The target is a DUF4123 domain-containing protein from Cystobacterineae.

Target sequence: MTPPSSAAPSVDRVMELLWRPPEPLEPPFEVYAVLDGARSPAVTRTLMSWTRGCVCLYEGAVPRELLAVAPYLVQLSRDADNTRELLERAWGQSWGIFAAASASLGELRRHFRKFLQVEDESGRRLYFRYYDPRVLRVYLPTCNLRELRTFFGPVSRFLAESPRGESLLEYALGPEGLEERGHGPGDSPRLASAEANR

Starting minibinder sequence: MLSEARFFALSKRIYVKHKDELYEIYLALAEISDNTLTAVVILENEKGKSISVHIEIEVDEDDSDDEIWEKIKEKVEEKLEQ

Structure prediction before any mutation:
Amino acid sequence: MTPPSSAAPSVDRVMELLWRPPEPLEPPFEVYAVLDGARSPAVTRTLMSWTRGCVCLYEGAVPRELLAVAPYLVQLSRDADNTRELLERAWGQSWGIFAAASASLGELRRHFRKFLQVEDESGRRLYFRYYDPRVLRVYLPTCNLRELRTFFGPVSRFLAESPRGESLLEYALGPEGLEERGHGPGDSPRLASAEANR
Amino acid sequence: MLSEARFFALSKRIYVKHKDELYEIYLALAEISDNTLTAVVILENEKGKSISVHIEIEVDEDDSDDEIWEKIKEKVEEKLEQ
């Protein structure tokens, strides 16, 4: 019997981390998700609550079959009921990744579309599933600084669940490369390991 | 282009066993050219340990999505035994 994942952060804790400003008086930023429609039919069903701020990342005329399994860029509003509902359904289920950015939905749409296909060492064009948190966790640590600058682009932070959703992983680009921090359910700073304050 | 995206449409979870642990498999990268699927497959167990394998399999025009995924699974299992 696998032990239950009782250490997972609450939705309130996840929301706190997603909207946490890096510095006091930081200019405003928006929180976005890139959600993998292929993960579950529940992804696109949940996204039916978005009348604005949800776009398919595939270009051109997309057949209906592919719309059901496409990656979607979604702008999240902290004060909206649909944001909480999304996080309650998604957390620990590998539905997608999150991005914090001052850039607009349109700017991020253009940015994220660039990475749907990448070239291998032989010049072949491959479809790349960076928006799957299980893929992102493996990919980002393999990047050199130039690749990181290109992938982050207008994004200040990427955020994703750890395996089984036991923590929130936060990725930022530092002067020497990728910086990664894990955030648990919000243990007391005086009594617990400082996972969130590395 | 979009035809390759259908292989990311997985209605069920696919698992392989390796060293007495169960890993769920995912495509990180994929391309089909000349009846060949080239892919990077990530395997992840419940503890968060991940393995990446590179595969290349032949796919037939008549293969269903389920048949292609079975070929993927078999090739991953072969790679893990090396």

The structures here are computed, so every effect on binding is a prediction rather than a measurement.

## Position 44

We begin with glutamine in place of Glu44, on the binder's third strand, and it is predicted to impair binding. The glutamate forms a salt bridge with the target's Arg137. Glutamine still hydrogen bonds to that arginine and also touches target Pro163, but it has no charge to offer. Elsewhere, binder Phe8 and Leu27 lose their contacts with target Arg129. The likely lesson is that Arg137 prefers a negative partner. The starting design remains our reference.

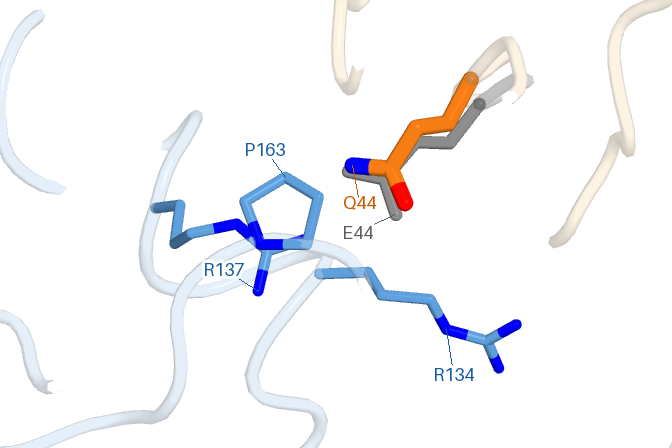
Glutamine in place of Glu44, with the old side chain in gray, the new one in orange, and target Arg134, Arg137 and Pro163 in blue. Throughout, dashed lines are the polar contacts of just the one model drawn; the description keeps to bonds found in a majority of the models.

## Position 7

Now take leucine in place of Phe7, in the binder's first helix. This variant is predicted to bind far better. Yet neither side chain keeps up a contact with the target, and the only change at the interface is that binder Glu24 loses its salt bridge to target Arg39. The contacts don't explain the gain. We keep Leu7, and this variant becomes the reference.

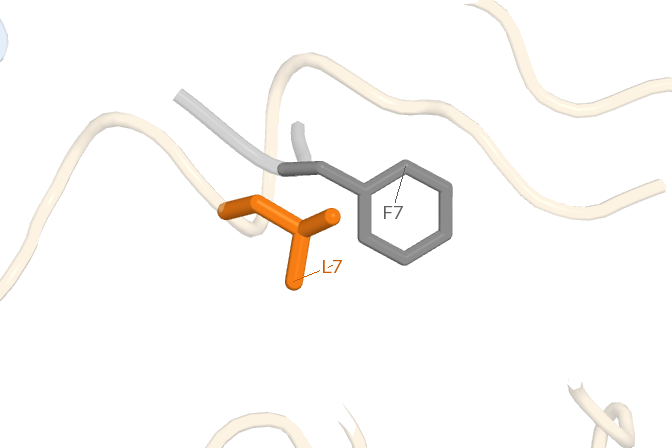
Leucine in place of Phe7, with no target residue near enough to be drawn.

## Position 15

With lysine in place of Tyr15, on the first strand, the binder is predicted to bind worse. Neither residue engages the target consistently, and the binder's Met1 and Leu2 actually gain contacts, so the interface gives us no clear cause. Perhaps the aromatic ring supports the binder's own fold. Tyr15 stays.

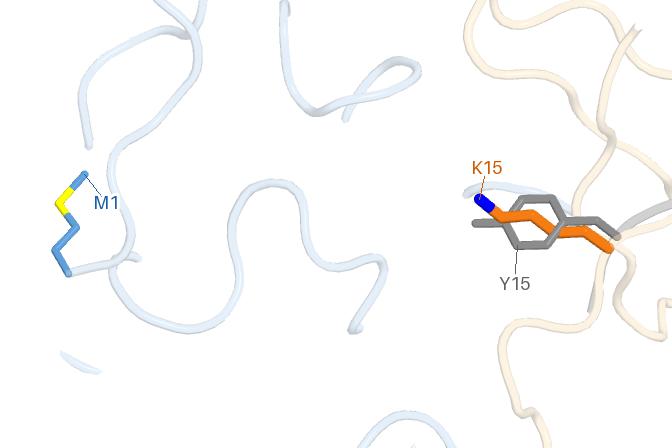
Lysine in place of Tyr15, shown with the target's Met1.

## Position 8

Back in the first helix, glutamine in place of Phe8 is predicted to impair binding severely. The phenylalanine lies against target Tyr127 and Arg129, with a backbone hydrogen bond to Arg39. Glutamine instead touches target Val69 and hydrogen bonds to Arg129. Its neighbors rearrange too: binder Glu4 and Ala5 pick up target Leu66, Ala9 leaves Val69, and Leu27 loses its backbone bond to Arg129.

A flat ring suits both a tyrosine and the flat, charged end of an arginine, and a polar amide seems a poor substitute. We hold on to Phe8.

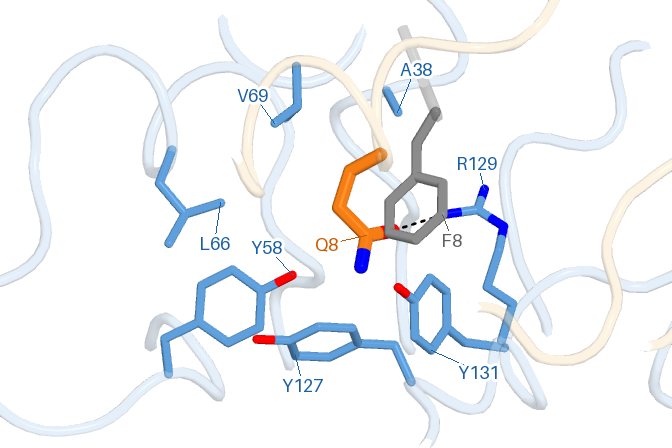
Glutamine in place of Phe8, among target residues including Val69, Tyr127 and Arg129.

## Position 28

On the second strand, we have isoleucine in place of Ala28, and this variant is predicted to bind far worse. The alanine pairs backbone to backbone with target Arg129 while its methyl group meets Val135. With isoleucine, the binder can't be placed on the target with any confidence, so there are no new contacts to read. My inference is that a bulky, branched side chain has no room where the two backbones come so close. The reference is unchanged.

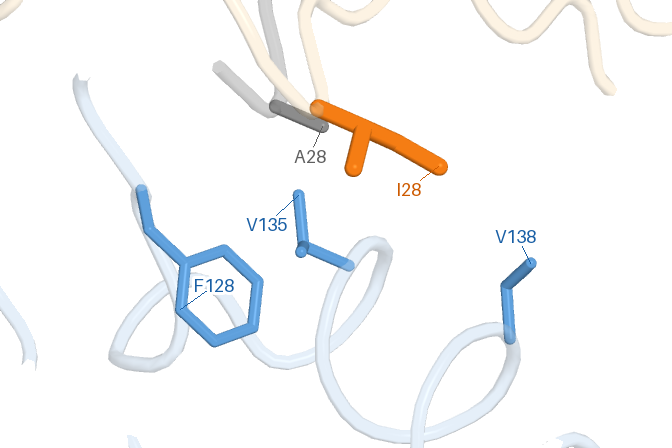
Isoleucine in place of Ala28, beside target Phe128, Val135 and Val138.

## Position 26

Phenylalanine in place of Tyr26, on the same strand, is predicted to improve binding. The tyrosine rests against target Arg134 and hydrogen bonds to it. Without the hydroxyl that bond goes, but the ring stays on Arg134 and now reaches target Val135 as well. In the helix, binder Leu2 gains target Leu66 while Ala9 lets go of Val69.

So a hydrogen bond isn't automatically an asset. A hydroxyl gives up water to enter an interface, and this spot may be better served by a plain hydrophobic ring. Phe26 joins Leu7 in the reference.

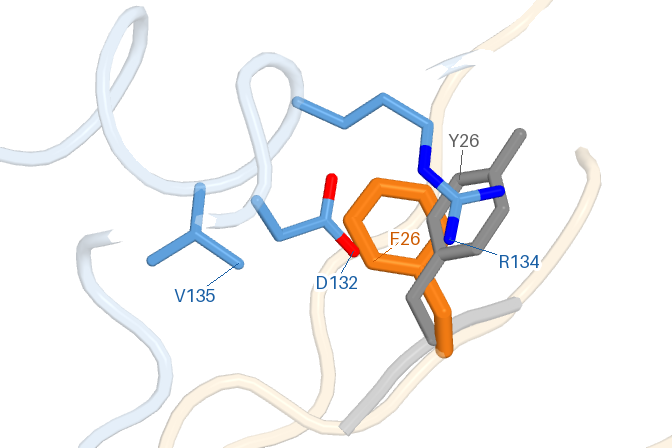
Phenylalanine in place of Tyr26, with target Asp132, Arg134 and Val135.

## Position 8 again

What about leucine in place of Phe8? It is predicted to impair binding greatly. Where the ring lies against target Tyr127 and Arg129, leucine nestles among Tyr58, Leu66 and Val69 and makes a backbone hydrogen bond to Arg129. Binder Leu7 now touches Tyr127, while Leu2 loses target Leu66 and Thr38 loses target Leu126.

Both glutamine and leucine give up the ring's fit against Tyr127 and Arg129. That suggests the site wants an aromatic shape, and that being hydrophobic isn't enough. Phe8 stays.

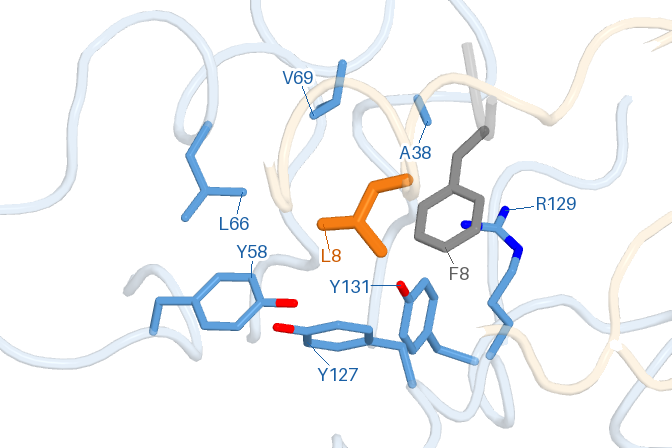
Leucine in place of Phe8, with target residues including Tyr58, Leu66, Val69, Tyr127 and Arg129.

## Position 27

The next variant has tyrosine in place of Leu27, on the second strand, and is predicted to bind much worse. The backbone hydrogen bond to target Arg129 survives, and the new ring also leans on that arginine. But binder Phe8 loses its own contact with Arg129, and binder Ile42 comes away from target Val135. The tyrosine may be competing with Phe8 for the same arginine and unsettling the fit nearby. We keep the leucine.

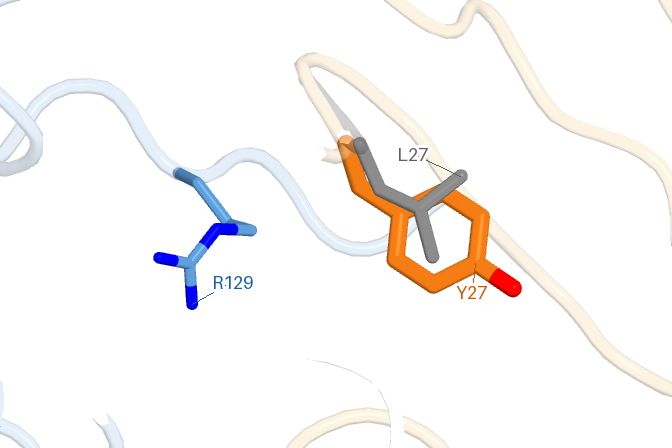
Tyrosine in place of Leu27, next to target Arg129.

## Position 5

Valine in place of Ala5, in the first helix, is predicted to leave binding about the same. Alanine only grazes target Leu66, whereas valine settles against both Leu66 and Tyr127. There is evidently room for it, but the added contact brings no clear benefit, possibly because valine is less comfortable in a helix. The reference keeps Ala5.

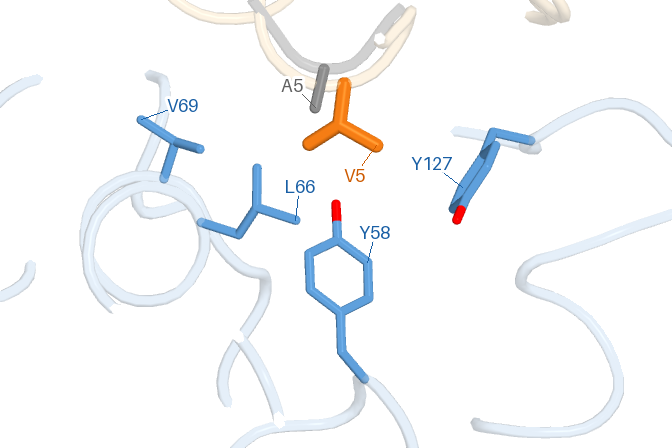
Valine in place of Ala5, with target Tyr58, Leu66, Val69 and Tyr127.

## Positions 29 and 44

Here two mutations arrive together: phenylalanine in place of Leu29, on the second strand, and arginine in place of Glu44, on the third. The pair is predicted to impair binding drastically. In the reference, Leu29 sits against target Leu126 and Phe128, while Glu44 bridges to Arg137 and touches Pro163. The variant yields no reliable model of the complex.

An arginine facing Arg137 should be repelled, which would fit what we saw with glutamine. Still, this variant can't separate that effect from the larger side chain at 29. Neither mutation is kept.

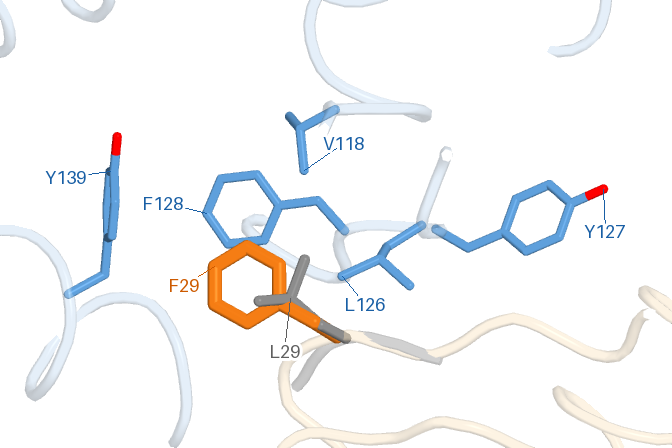
Phenylalanine in place of Leu29, with target Val118, Leu126, Tyr127, Phe128 and Tyr139.

## Positions 30 and 31

Along the second strand, we now put valine in place of Ala30 and glycine in place of Glu31. Together they are predicted to improve binding. Valine preserves the alanine's backbone pairing with target Tyr127. The glutamate lies along target Arg124, Arg125 and Leu126, while glycine just brushes the latter two. Binder Ala9 also regains target Val69.

Valine favors strands and may steady the pairing, and glycine may ease the fit at the strand's end. We can't say which matters, and both go into the reference.

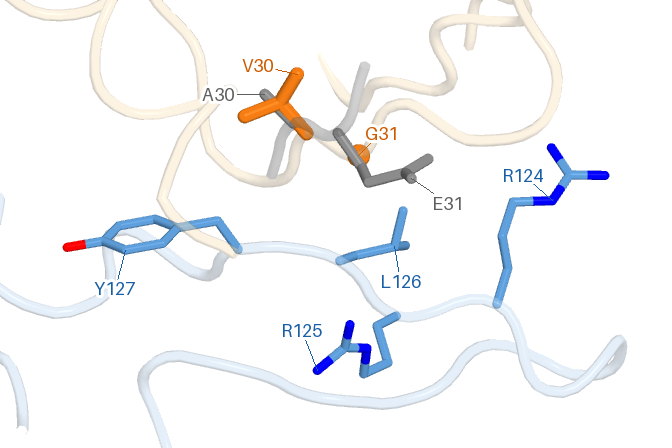
Valine in place of Ala30 and glycine in place of Glu31, alongside target Arg124, Arg125, Leu126 and Tyr127.

## Positions 12 and 13

In the loop after the first helix, glutamine in place of Lys12 comes with proline in place of Arg13. This variant is predicted to bind better. Neither position has a lasting contact with the target before or after, and binder Ala9 slips off target Val69 again, so the contacts offer no explanation. Shedding positive charge might help against an arginine-rich site, or proline might stiffen the loop, but those are guesses. We carry both mutations forward.

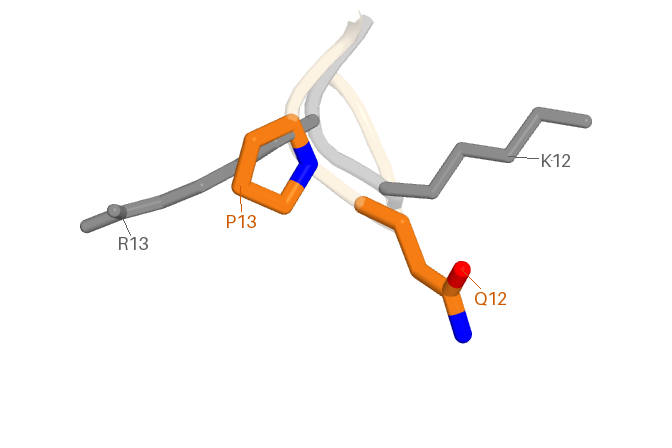
Glutamine in place of Lys12 and proline in place of Arg13, with no target residue close enough to show.

## Position 47

For tryptophan in place of Lys47, in the loop after the third strand, predicted binding is essentially unchanged. Both side chains merely skim target Arg164. A big ring apparently adds little when it finds no surface to settle on, and the reference keeps its lysine.

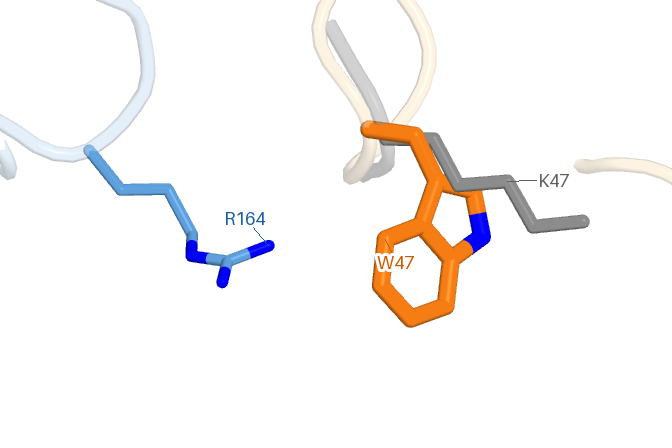
Tryptophan in place of Lys47, near target Arg164.

## Positions 28 and 56

Valine in place of Ala28, combined with threonine in place of Glu56 on the fourth strand, is predicted to impair binding. Valine keeps the backbone pairing with target Arg129 and the contact with Val135, and adds Phe128, but binder Phe26 loses its hold on Val135. Meanwhile, threonine gives up the glutamate's salt bridge to target Arg124 and finds no other partner.

Crowding at 28 would agree with the isoleucine result, though the lost salt bridge could equally be responsible. We take neither mutation.

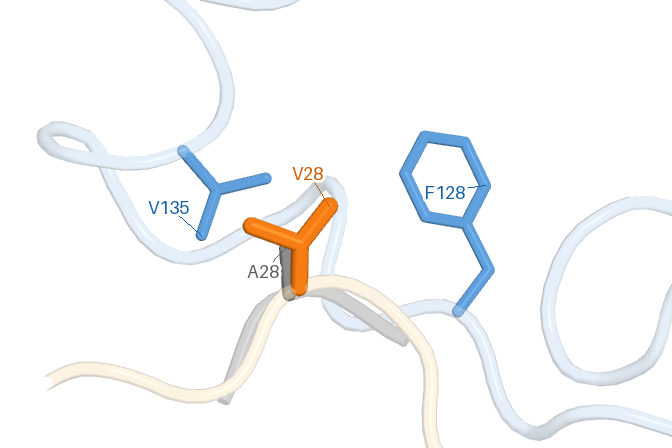
Valine in place of Ala28, beside target Phe128 and Val135.

## Position 30

With phenylalanine in place of Val30, the variant is predicted to bind worse. The backbone still pairs with target Tyr127, and now the ring presses against that tyrosine too. Binder Glu4 also reaches Tyr127, while Leu2 loses target Tyr58. One reading is that the ring nudges the first helix out of its preferred position, where the smaller alanine and valine leave it room. Val30 stays.

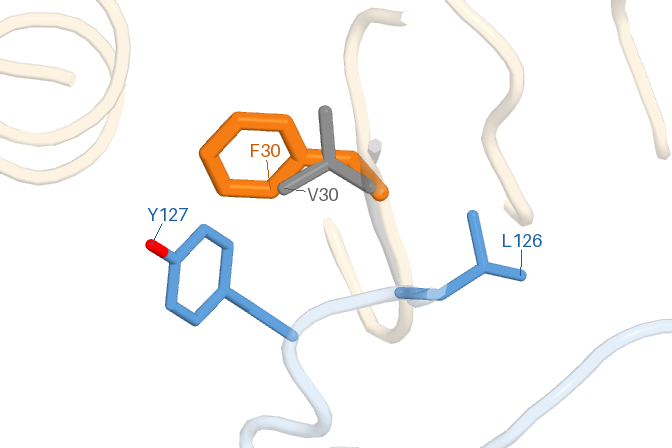
Phenylalanine in place of Val30, with target Leu126 and Tyr127.

## Position 29

Tyrosine in place of Leu29 is predicted to make little difference to binding. Like leucine, it meets target Leu126 and Phe128, and it extends to Val118. So an aromatic ring can fit here. That points toward Arg44 as the trouble in the earlier pair, although phenylalanine was never tried alone at 29. With no clear gain, the reference keeps Leu29.

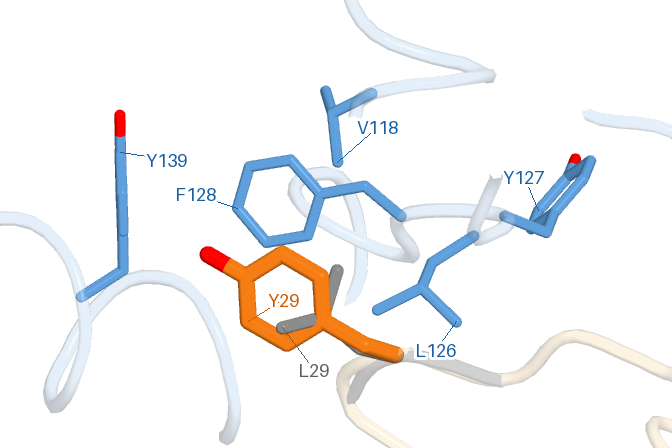
Tyrosine in place of Leu29, among target Val118, Leu126, Tyr127, Phe128 and Tyr139.

## Position 46

In the loop after the third strand, tyrosine in place of Glu46 is predicted to bind about as well as the reference. Either residue makes a backbone hydrogen bond to target Arg164, which probably explains why the side chain matters so little. Glu46 remains.

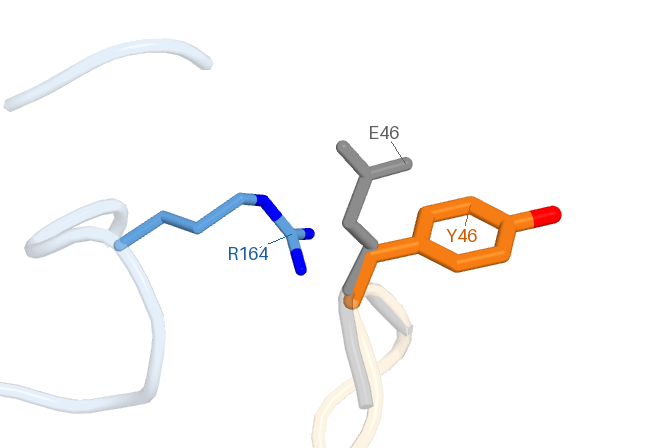
Tyrosine in place of Glu46, next to target Arg164.

## What this target wants

The best design is the reference we now hold, with Leu7, Gln12, Pro13, Phe26, Val30 and Gly31. It is predicted to bind far better than the start, and its interface is modeled with confidence.

Final sequence: MLSEARLFALSQPIYVKHKDELYEIFLALVGISDNTLTAVVILENEKGKSISVHIEIEVDEDDSDDEIWEKIKEKVEEKLEQ

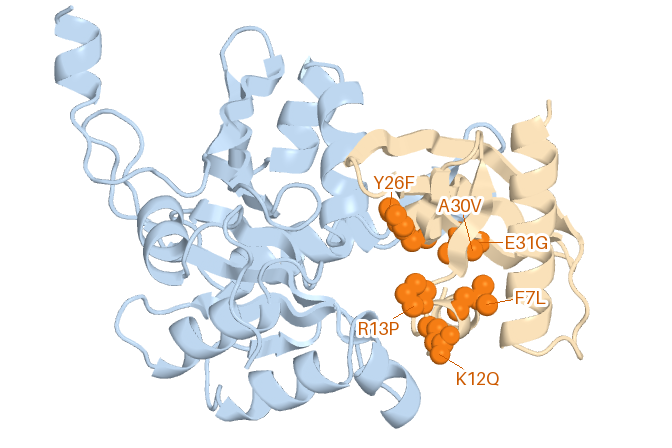
The whole final complex, with the target in pale blue, the binder in pale orange, and side chains that differ from the start as orange spheres.

The predictions favor a binder strand that pairs with the target's backbone, through position 28 to Arg129 and position 30 to Tyr127. They favor compact side chains there: alanine at 28, and valine at 30 alongside glycine at 31. Between them, either leucine or tyrosine at 29 can cover target Leu126 and Phe128.

Aromatic rings are favored at two particular places: binder Phe8 against target Tyr127 and Arg129, and binder Phe26 against target Arg134 and Val135. Binder Ile42 adds hydrophobic contact with target Val135 and Val138.

Around this core, the target's arginines meet acidic partners. The best evidence is for binder Glu44 with Arg137. Binder Glu56 pairs with Arg124 and Glu24 with Arg134, though neither is tested alone. The predictions also favor leucine at 7, tyrosine at 15, and glutamine and proline together at 12 and 13, for reasons the contacts don't reveal.

They argue against losing the ring at 8 or the negative charge at 44, and against added bulk at 27, 28 or 30. Larger side chains at 5, 46 and 47 bring no predicted gain. On this target, the models favor a well-seated strand and well-placed rings over simply touching more of the surface.